Nanobody mutants against an Actinomycetes N-acetyltransferase

The target was an N-acetyltransferase from Actinomycetes: MTSDAPFTLRRPLPADAAEIAAVHTRSWRETYTGLVPERFFDDAALRGRQKLWAQLLADPEGRDRIQVAEVAGAIVGFAEEGHPVEPDPTRERELRVLYLLREYHGTGAGQALLDAALPPGPAQVWVAEANPRAICFYERNGFRADGTVFVDPDVGDLRSIRMVR

The starting nanobody, numbered sequentially along the chain, was: EVQLVESGGGLVQPGGSLTLSCAASGFTSKIKMMAWYRQAPGKKRELVAGIDKGGSTRYADSVKGRFTISRDNAKNSVYLQMNSLRAEDTAVYYCAAFTFYGLNHPHGQEYWGQGTLVTVSS

Co-folded model of the target and the binder:
Amino acid sequence: MTSDAPFTLRRPLPADAAEIAAVHTRSWRETYTGLVPERFFDDAALRGRQKLWAQLLADPEGRDRIQVAEVAGAIVGFAEEGHPVEPDPTRERELRVLYLLREYHGTGAGQALLDAALPPGPAQVWVAEANPRAICFYERNGFRADGTVFVDPDVGDLRSIRMVR
Amino acid sequence: EVQLVESGGGLVQPGGSLTLSCAASGFTSKIKMMAWYRQAPGKKRELVAGIDKGGSTRYADSVKGRFTISRDNAKNSVYLQMNSLRAEDTAVYYCAAFTFYGLNHPHGQEYWGQGTLVTVSS
């Protein structure tokens, strides 16, 4: 049975890089305003994301790890899976990022992005401690904090927690 | 922006050794983790070894005891000593640098080198 949700999912194409970078930057502004310095949302940050996404999407391996959500032909969110990079992870899989523009929260697109990007089974995600909406979302998806905290001095001492399922 | 340059790849016989090097340049002060990945034809890219700024290391099970990762923080370089090489180690080896520990936050950037080919063949 097909849902009547207003969004669709697909793999990204190299040409999507600039649009994803814009969604990425806007989602960060919506999420981290007041938690990190304003320069992380400026034009230089956007240009840096454009270069990052262009590099990631030029590589088929990069495209294979990413899902985008579209509404009316516009990208409104994305998710990326990968492997943990810390030295002593307890999971083999990680949801690296999941962002969805705020006006599309509550539409089911966030859940669809998670399900498409991250197969069922054991996984981890890092999430800002001061982001209760994301924490609740991951809890509904079987994730629980494991007690690990990382404080990043390079991002205004932003506190991130590891959640596992 | 971080740039990574790998070197040390080549053709080697089974049982032989190689040392791979990766030099990081540019805005390197934010790097938290550096790693070697490899990709054989038709296979997914896989982690081989990683090392953080403090020297804590991680290895894929398939290379434990044969490969050693090390880091020279003053040169922003990492090295992969590969011993007892086998045909299945044949791959393009990529250096990667991460400015995050898998965090879902503004600075989760990753950088990749161009790769260096290692061929293990008699």

All structures and binding outcomes here are computer predictions, not experimental measurements.

The first mutation, Glu110Asn, replaced a CDR3 glutamate that formed salt bridges with target Arg65 and Arg96, touched Leu56 and lay near the like-charged Glu80. Predicted binding was far weaker than for the starting design. The mutant could not be placed reliably on the target, but losing the salt bridges probably outweighed any relief from repulsion.

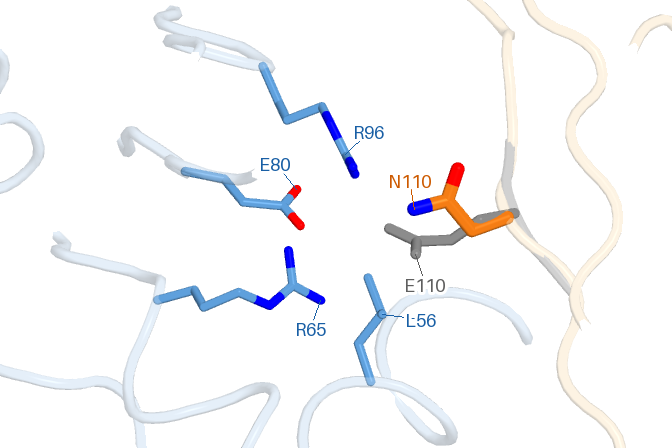
Glu110Asn laid onto the earlier pose, with the old side chain in gray, the new one in orange and target Leu56, Arg65, Glu80 and Arg96 in blue. Dashes in these pictures mark polar contacts in a single prediction; the description keeps to bonds found in a majority of the models.

In CDR2, Arg58Pro changed an arginine that hydrogen-bonded to the backbone of target Pro84 and Glu86 and rested against Pro87 and Pro89. Predicted affinity was much lower. No dependable binding geometry emerged, though proline's inability to donate hydrogen bonds to this target loop offered a likely explanation.

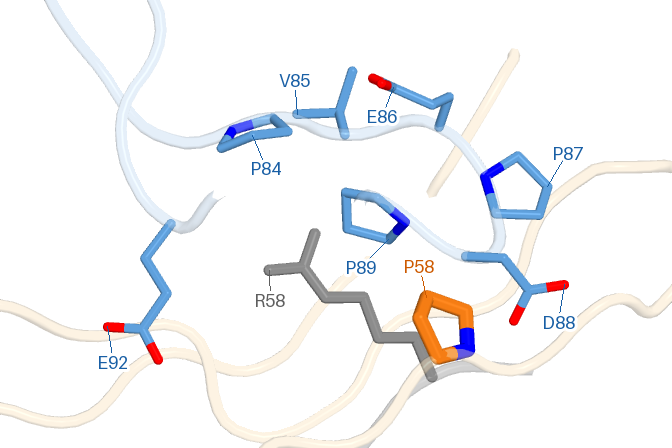
Arg58Pro beside the target loop from Pro84 to Pro89.

Lys32Tyr altered a CDR1 lysine that lay against target Phe150 and paired with Asp152 and Asp154. The mutation was predicted to diminish binding sharply. The tyrosine's contacts were uncertain, but a neutral ring presumably could not replace a positive charge beside the aspartates.

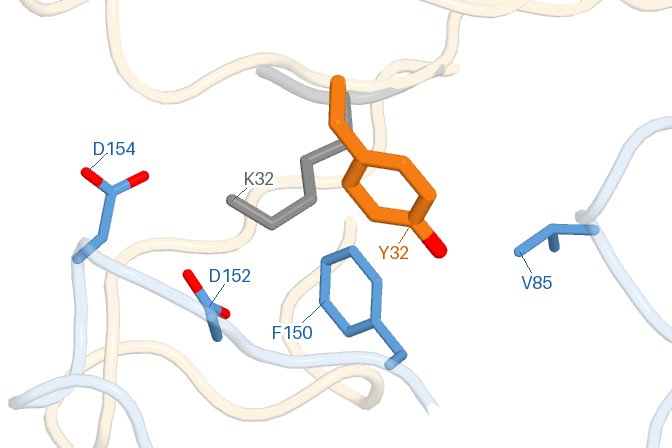
Lys32Tyr laid onto the earlier pose, near target Phe150, Asp152 and Asp154.

Tyr101Arg exchanged a CDR3 tyrosine that contacted target Glu86, Pro87 and Phe150 and hydrogen-bonded through its backbone to Trp126. Predicted binding was weaker. With no trustworthy structure for the mutant, a preference for an aromatic ring on this partly hydrophobic surface was only an inference.

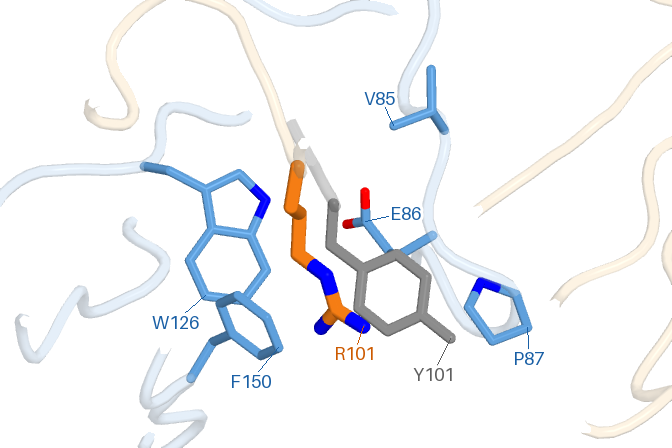
Tyr101Arg among target Glu86, Pro87, Trp126 and Phe150.

His105Asn changed a CDR3 histidine that grazed target Trp28, Tyr32 and Tyr99. Predicted affinity was essentially unchanged, and the starting sequence remained the working design. The asparagine only brushed target His24 and Trp28, while binder Leu103 lost contact with target Trp126. In this pose, neither residue at position 105 seemed to contribute much.

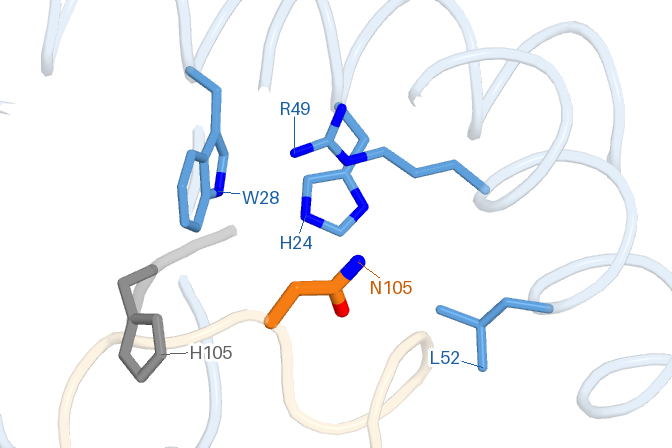
His105Asn near target His24 and Trp28, with the earlier binder laid onto the new pose.

Further along CDR3, Gln109Tyr replaced a glutamine that leaned on target Leu52. The mutation was predicted to boost binding greatly, and this mutant became the working design. The tyrosine kept that contact, reached target Glu80 and Arg96, and hydrogen-bonded to Glu80, suggesting that a larger ring with a polar tip filled the site better. Elsewhere, binder Met33 gained contacts with target Glu86 and Pro87, and framework hydrogen bonds to target Glu61 gave way to a salt bridge from binder Arg45.

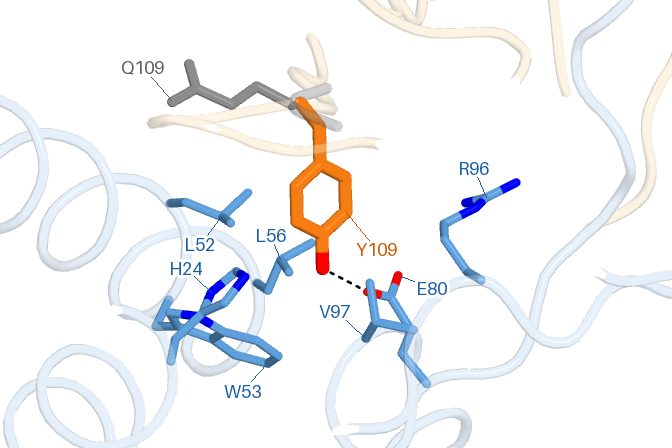
Gln109Tyr with target Leu52, Glu80 and Arg96.

Tyr101Lys was made on this background, where the tyrosine touched target Val85, Glu86, Pro87 and Phe150 and retained its backbone bond to Trp126. Predicted affinity was far lower than for the working design. The complex could not be modelled with confidence. As with arginine, a flexible cation appeared to be a poor substitute for the ring.

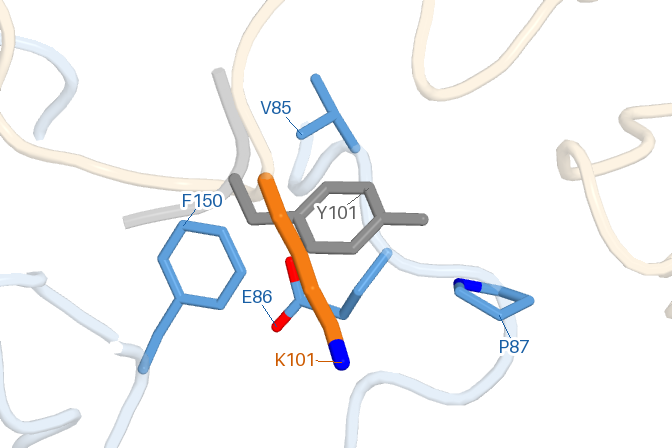
Tyr101Lys with target Val85, Glu86, Pro87 and Phe150.

His107Gly removed a CDR3 side chain that, in the working design, sat against target Ala45. Predicted binding was stronger, and the mutation was carried forward. The glycine only skimmed target Trp28, Phe40 and Arg49, but the pose shifted. Binder Phe100 gained packing against target Trp126, Phe150 and Ser160, while binder Arg45 left target Glu61 and binder Tyr101 left target Pro87. Glycine's small size and flexibility may have let the loop settle differently.

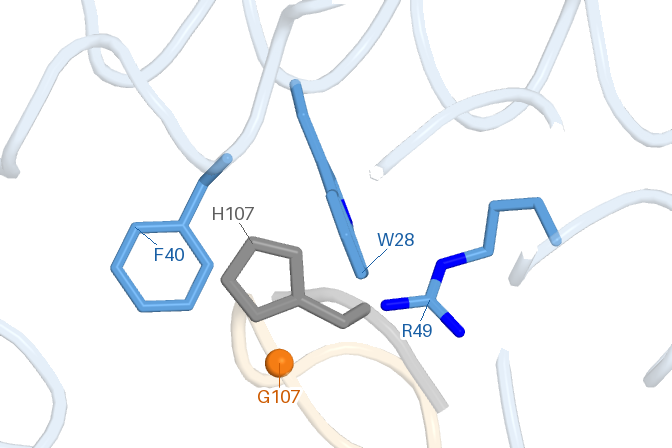
His107Gly near target Trp28, Phe40 and Arg49, with the earlier binder laid onto the new pose.

His105Ile replaced a histidine that now hydrogen-bonded to target Asp152 and Ser160 and contacted Leu158. This mutant had lower predicted affinity. Isoleucine made only glancing contacts, and backbone hydrogen bonds from binder Leu103 and Asn104 to target His24 and Trp28 disappeared, despite some new packing elsewhere. Position 105, tolerant of asparagine in the earlier pose, now seemed to depend on polar interactions that isoleucine could not supply.

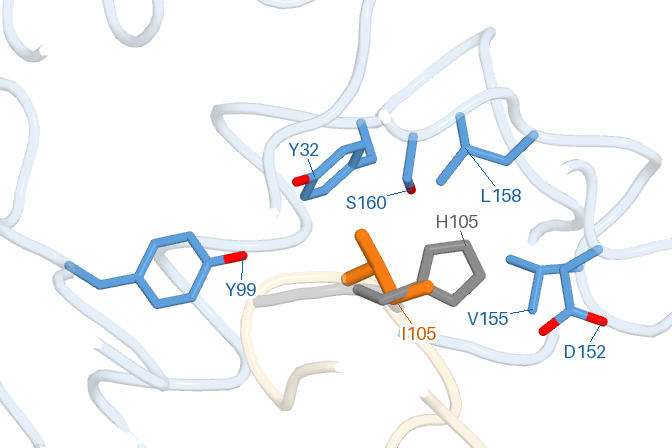
His105Ile with target Tyr99, Asp152, Leu158 and Ser160.

Gly107Gln added a side chain where the glycine lightly touched target Trp28, Phe40 and Arg49. Much weaker binding was predicted. The glutamine scarcely engaged target Arg39, Ala45 and Gly48, and binder Phe100 lost the packing it had acquired with glycine. Like histidine, glutamine apparently hindered the loop arrangement that glycine allowed.

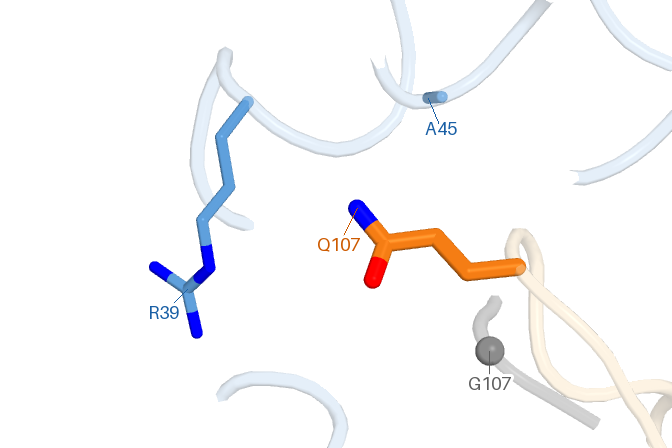
Gly107Gln near target Arg39 and Ala45, with the earlier binder laid onto the new pose.

Pro106Tyr changed the neighboring proline, which nestled against target Tyr32, Val155 and Leu158. It was predicted to diminish binding severely. The tyrosine made only marginal contact with target Trp28, and the pose moved, separating binder Phe100 from target Trp126 and Phe150, and binder Asp52 from target Pro87. The compact, rigid proline probably both fitted the site and shaped the loop.

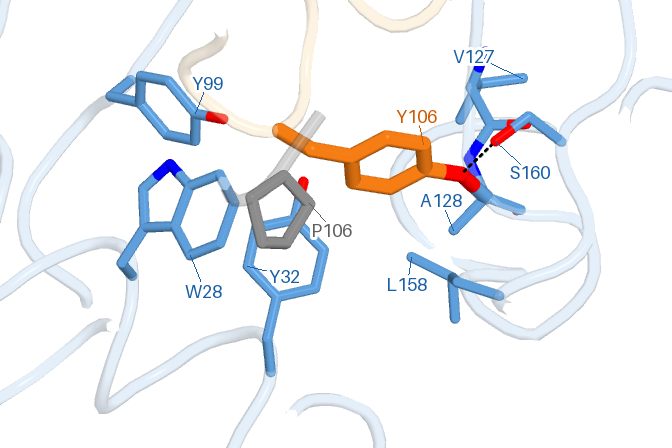
Pro106Tyr with target Trp28, Tyr32 and Leu158.

Tyr101Phe removed the hydroxyl from a residue that now contacted target Val85, Glu86 and Trp126 and made a backbone hydrogen bond to Arg96. Predicted affinity was higher, and the mutation joined the working design. Phenylalanine preserved those interactions and added target Phe150, while binder Pro106 gained contact with target Phe40. Together with the arginine and lysine mutants, this suggested that the site favored a nonpolar aromatic ring.

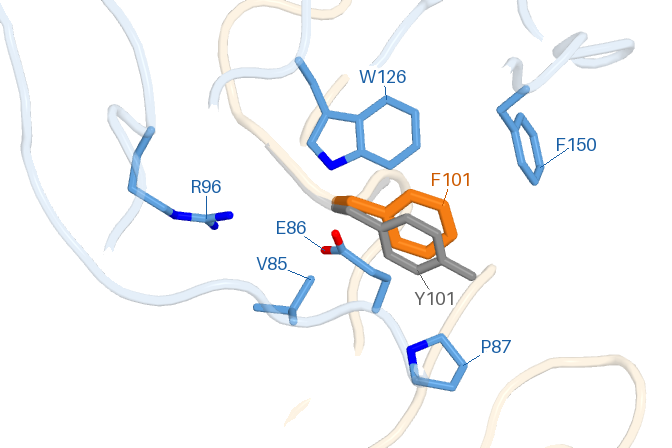
Tyr101Phe with target Val85, Glu86, Arg96, Trp126 and Phe150.

Arg58Glu reversed the charge of the CDR2 arginine, which still bonded to the backbone of target Pro84 and Glu86 and lay against Pro87 and Pro89. Predicted binding was far weaker. Glutamate retained only the Pro89 contact, and binder Pro106 lost target Phe40 and Val155. Neither the glutamate side chain nor proline can donate hydrogen bonds to backbone carbonyls, which plausibly explained both results.

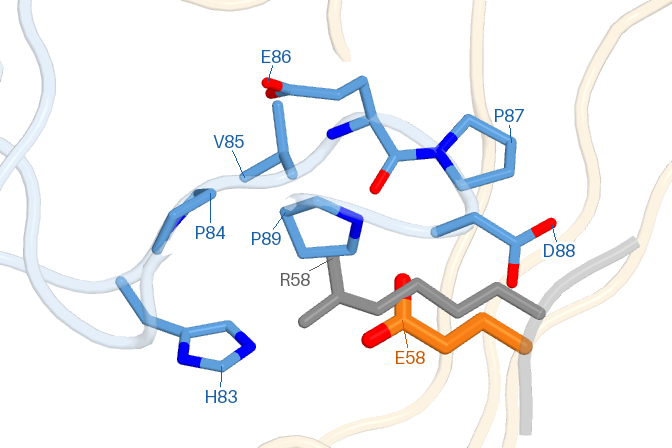
Arg58Glu beside target residues His83 to Pro89.

His105Arg exchanged the histidine that hydrogen-bonded to target Asp152 and Ser160. The result was a much lower predicted affinity. In a shifted pose, the arginine lay against target Leu52 instead of pairing with Asp152, and binder Phe100 lost target Trp126 and Phe150. Arginine may have been too long for the histidine's polar site.

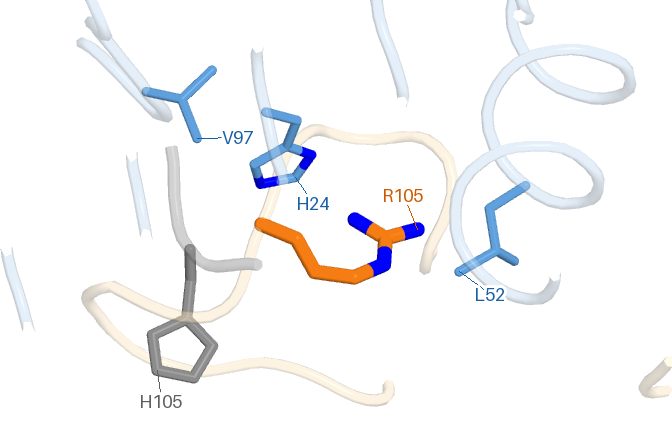
His105Arg near target His24, Leu52 and Val97, with the earlier binder laid onto the new pose.

Glu110Thr replaced a glutamate that now formed a salt bridge with target Arg96 and a backbone hydrogen bond to Gln55. This mutation was predicted to diminish binding greatly. Threonine merely grazed target Leu52, and binder Leu103 and Asn104 lost their backbone bonds to target His24 and Trp28. As with asparagine, removing the negative charge was the likely cause.

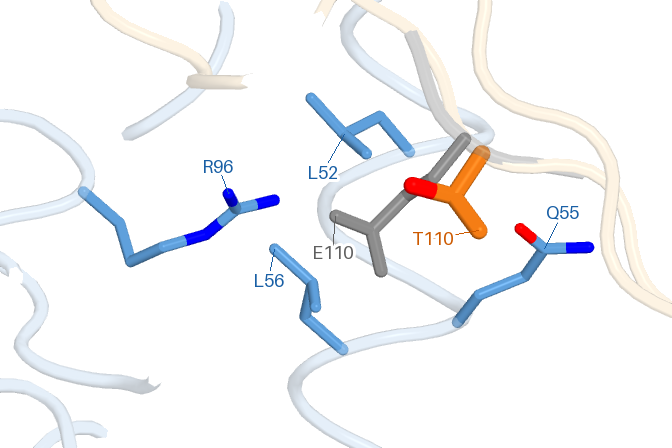
Glu110Thr with target Leu52, Gln55, Leu56 and Arg96.

The best design overall was Tyr101Phe/His107Gly/Gln109Tyr, with far stronger predicted binding than the start and a confidently modelled interface. Its sequence was: EVQLVESGGGLVQPGGSLTLSCAASGFTSKIKMMAWYRQAPGKKRELVAGIDKGGSTRYADSVKGRFTISRDNAKNSVYLQMNSLRAEDTAVYYCAAFTFFGLNHPGGYEYWGQGTLVTVSS

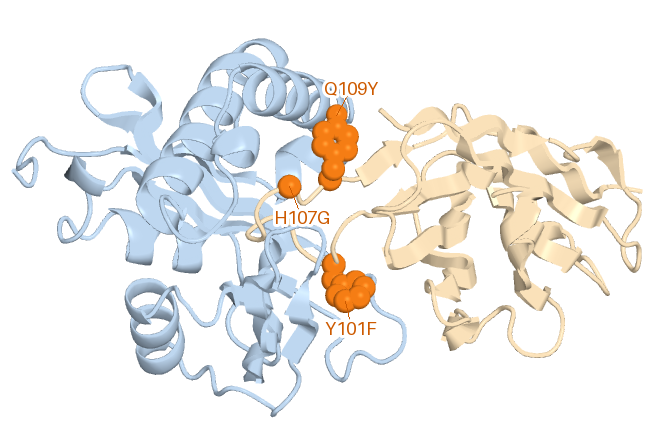
The whole final complex, with the target in pale blue, the binder in pale orange and the Tyr101Phe/His107Gly/Gln109Tyr positions as orange spheres.

The predictions favored an interface carried mainly by CDR3, with aromatic rings at binder positions 100 and 101 against target Trp126 and Phe150. Tyrosine was preferred at 109, where it ultimately packed along target Gly48, Arg49 and Leu52 rather than Glu80. Binder His105 supplied hydrogen bonds to target Asp152 and Ser160, while Pro106 and Gly107 appeared to shape the loop so that binder Leu103 and Asn104 could bond to the target strand around Arg96.

The favored charged anchors were binder Lys32 for target Asp152 and Asp154, binder Arg58 for the backbone of target Pro84 and Glu86, and binder Glu110 for target Arg96. The predictions argued against removing these charges, placing a cation at 101, adding bulk at 106 or 107, or substituting isoleucine or arginine at 105.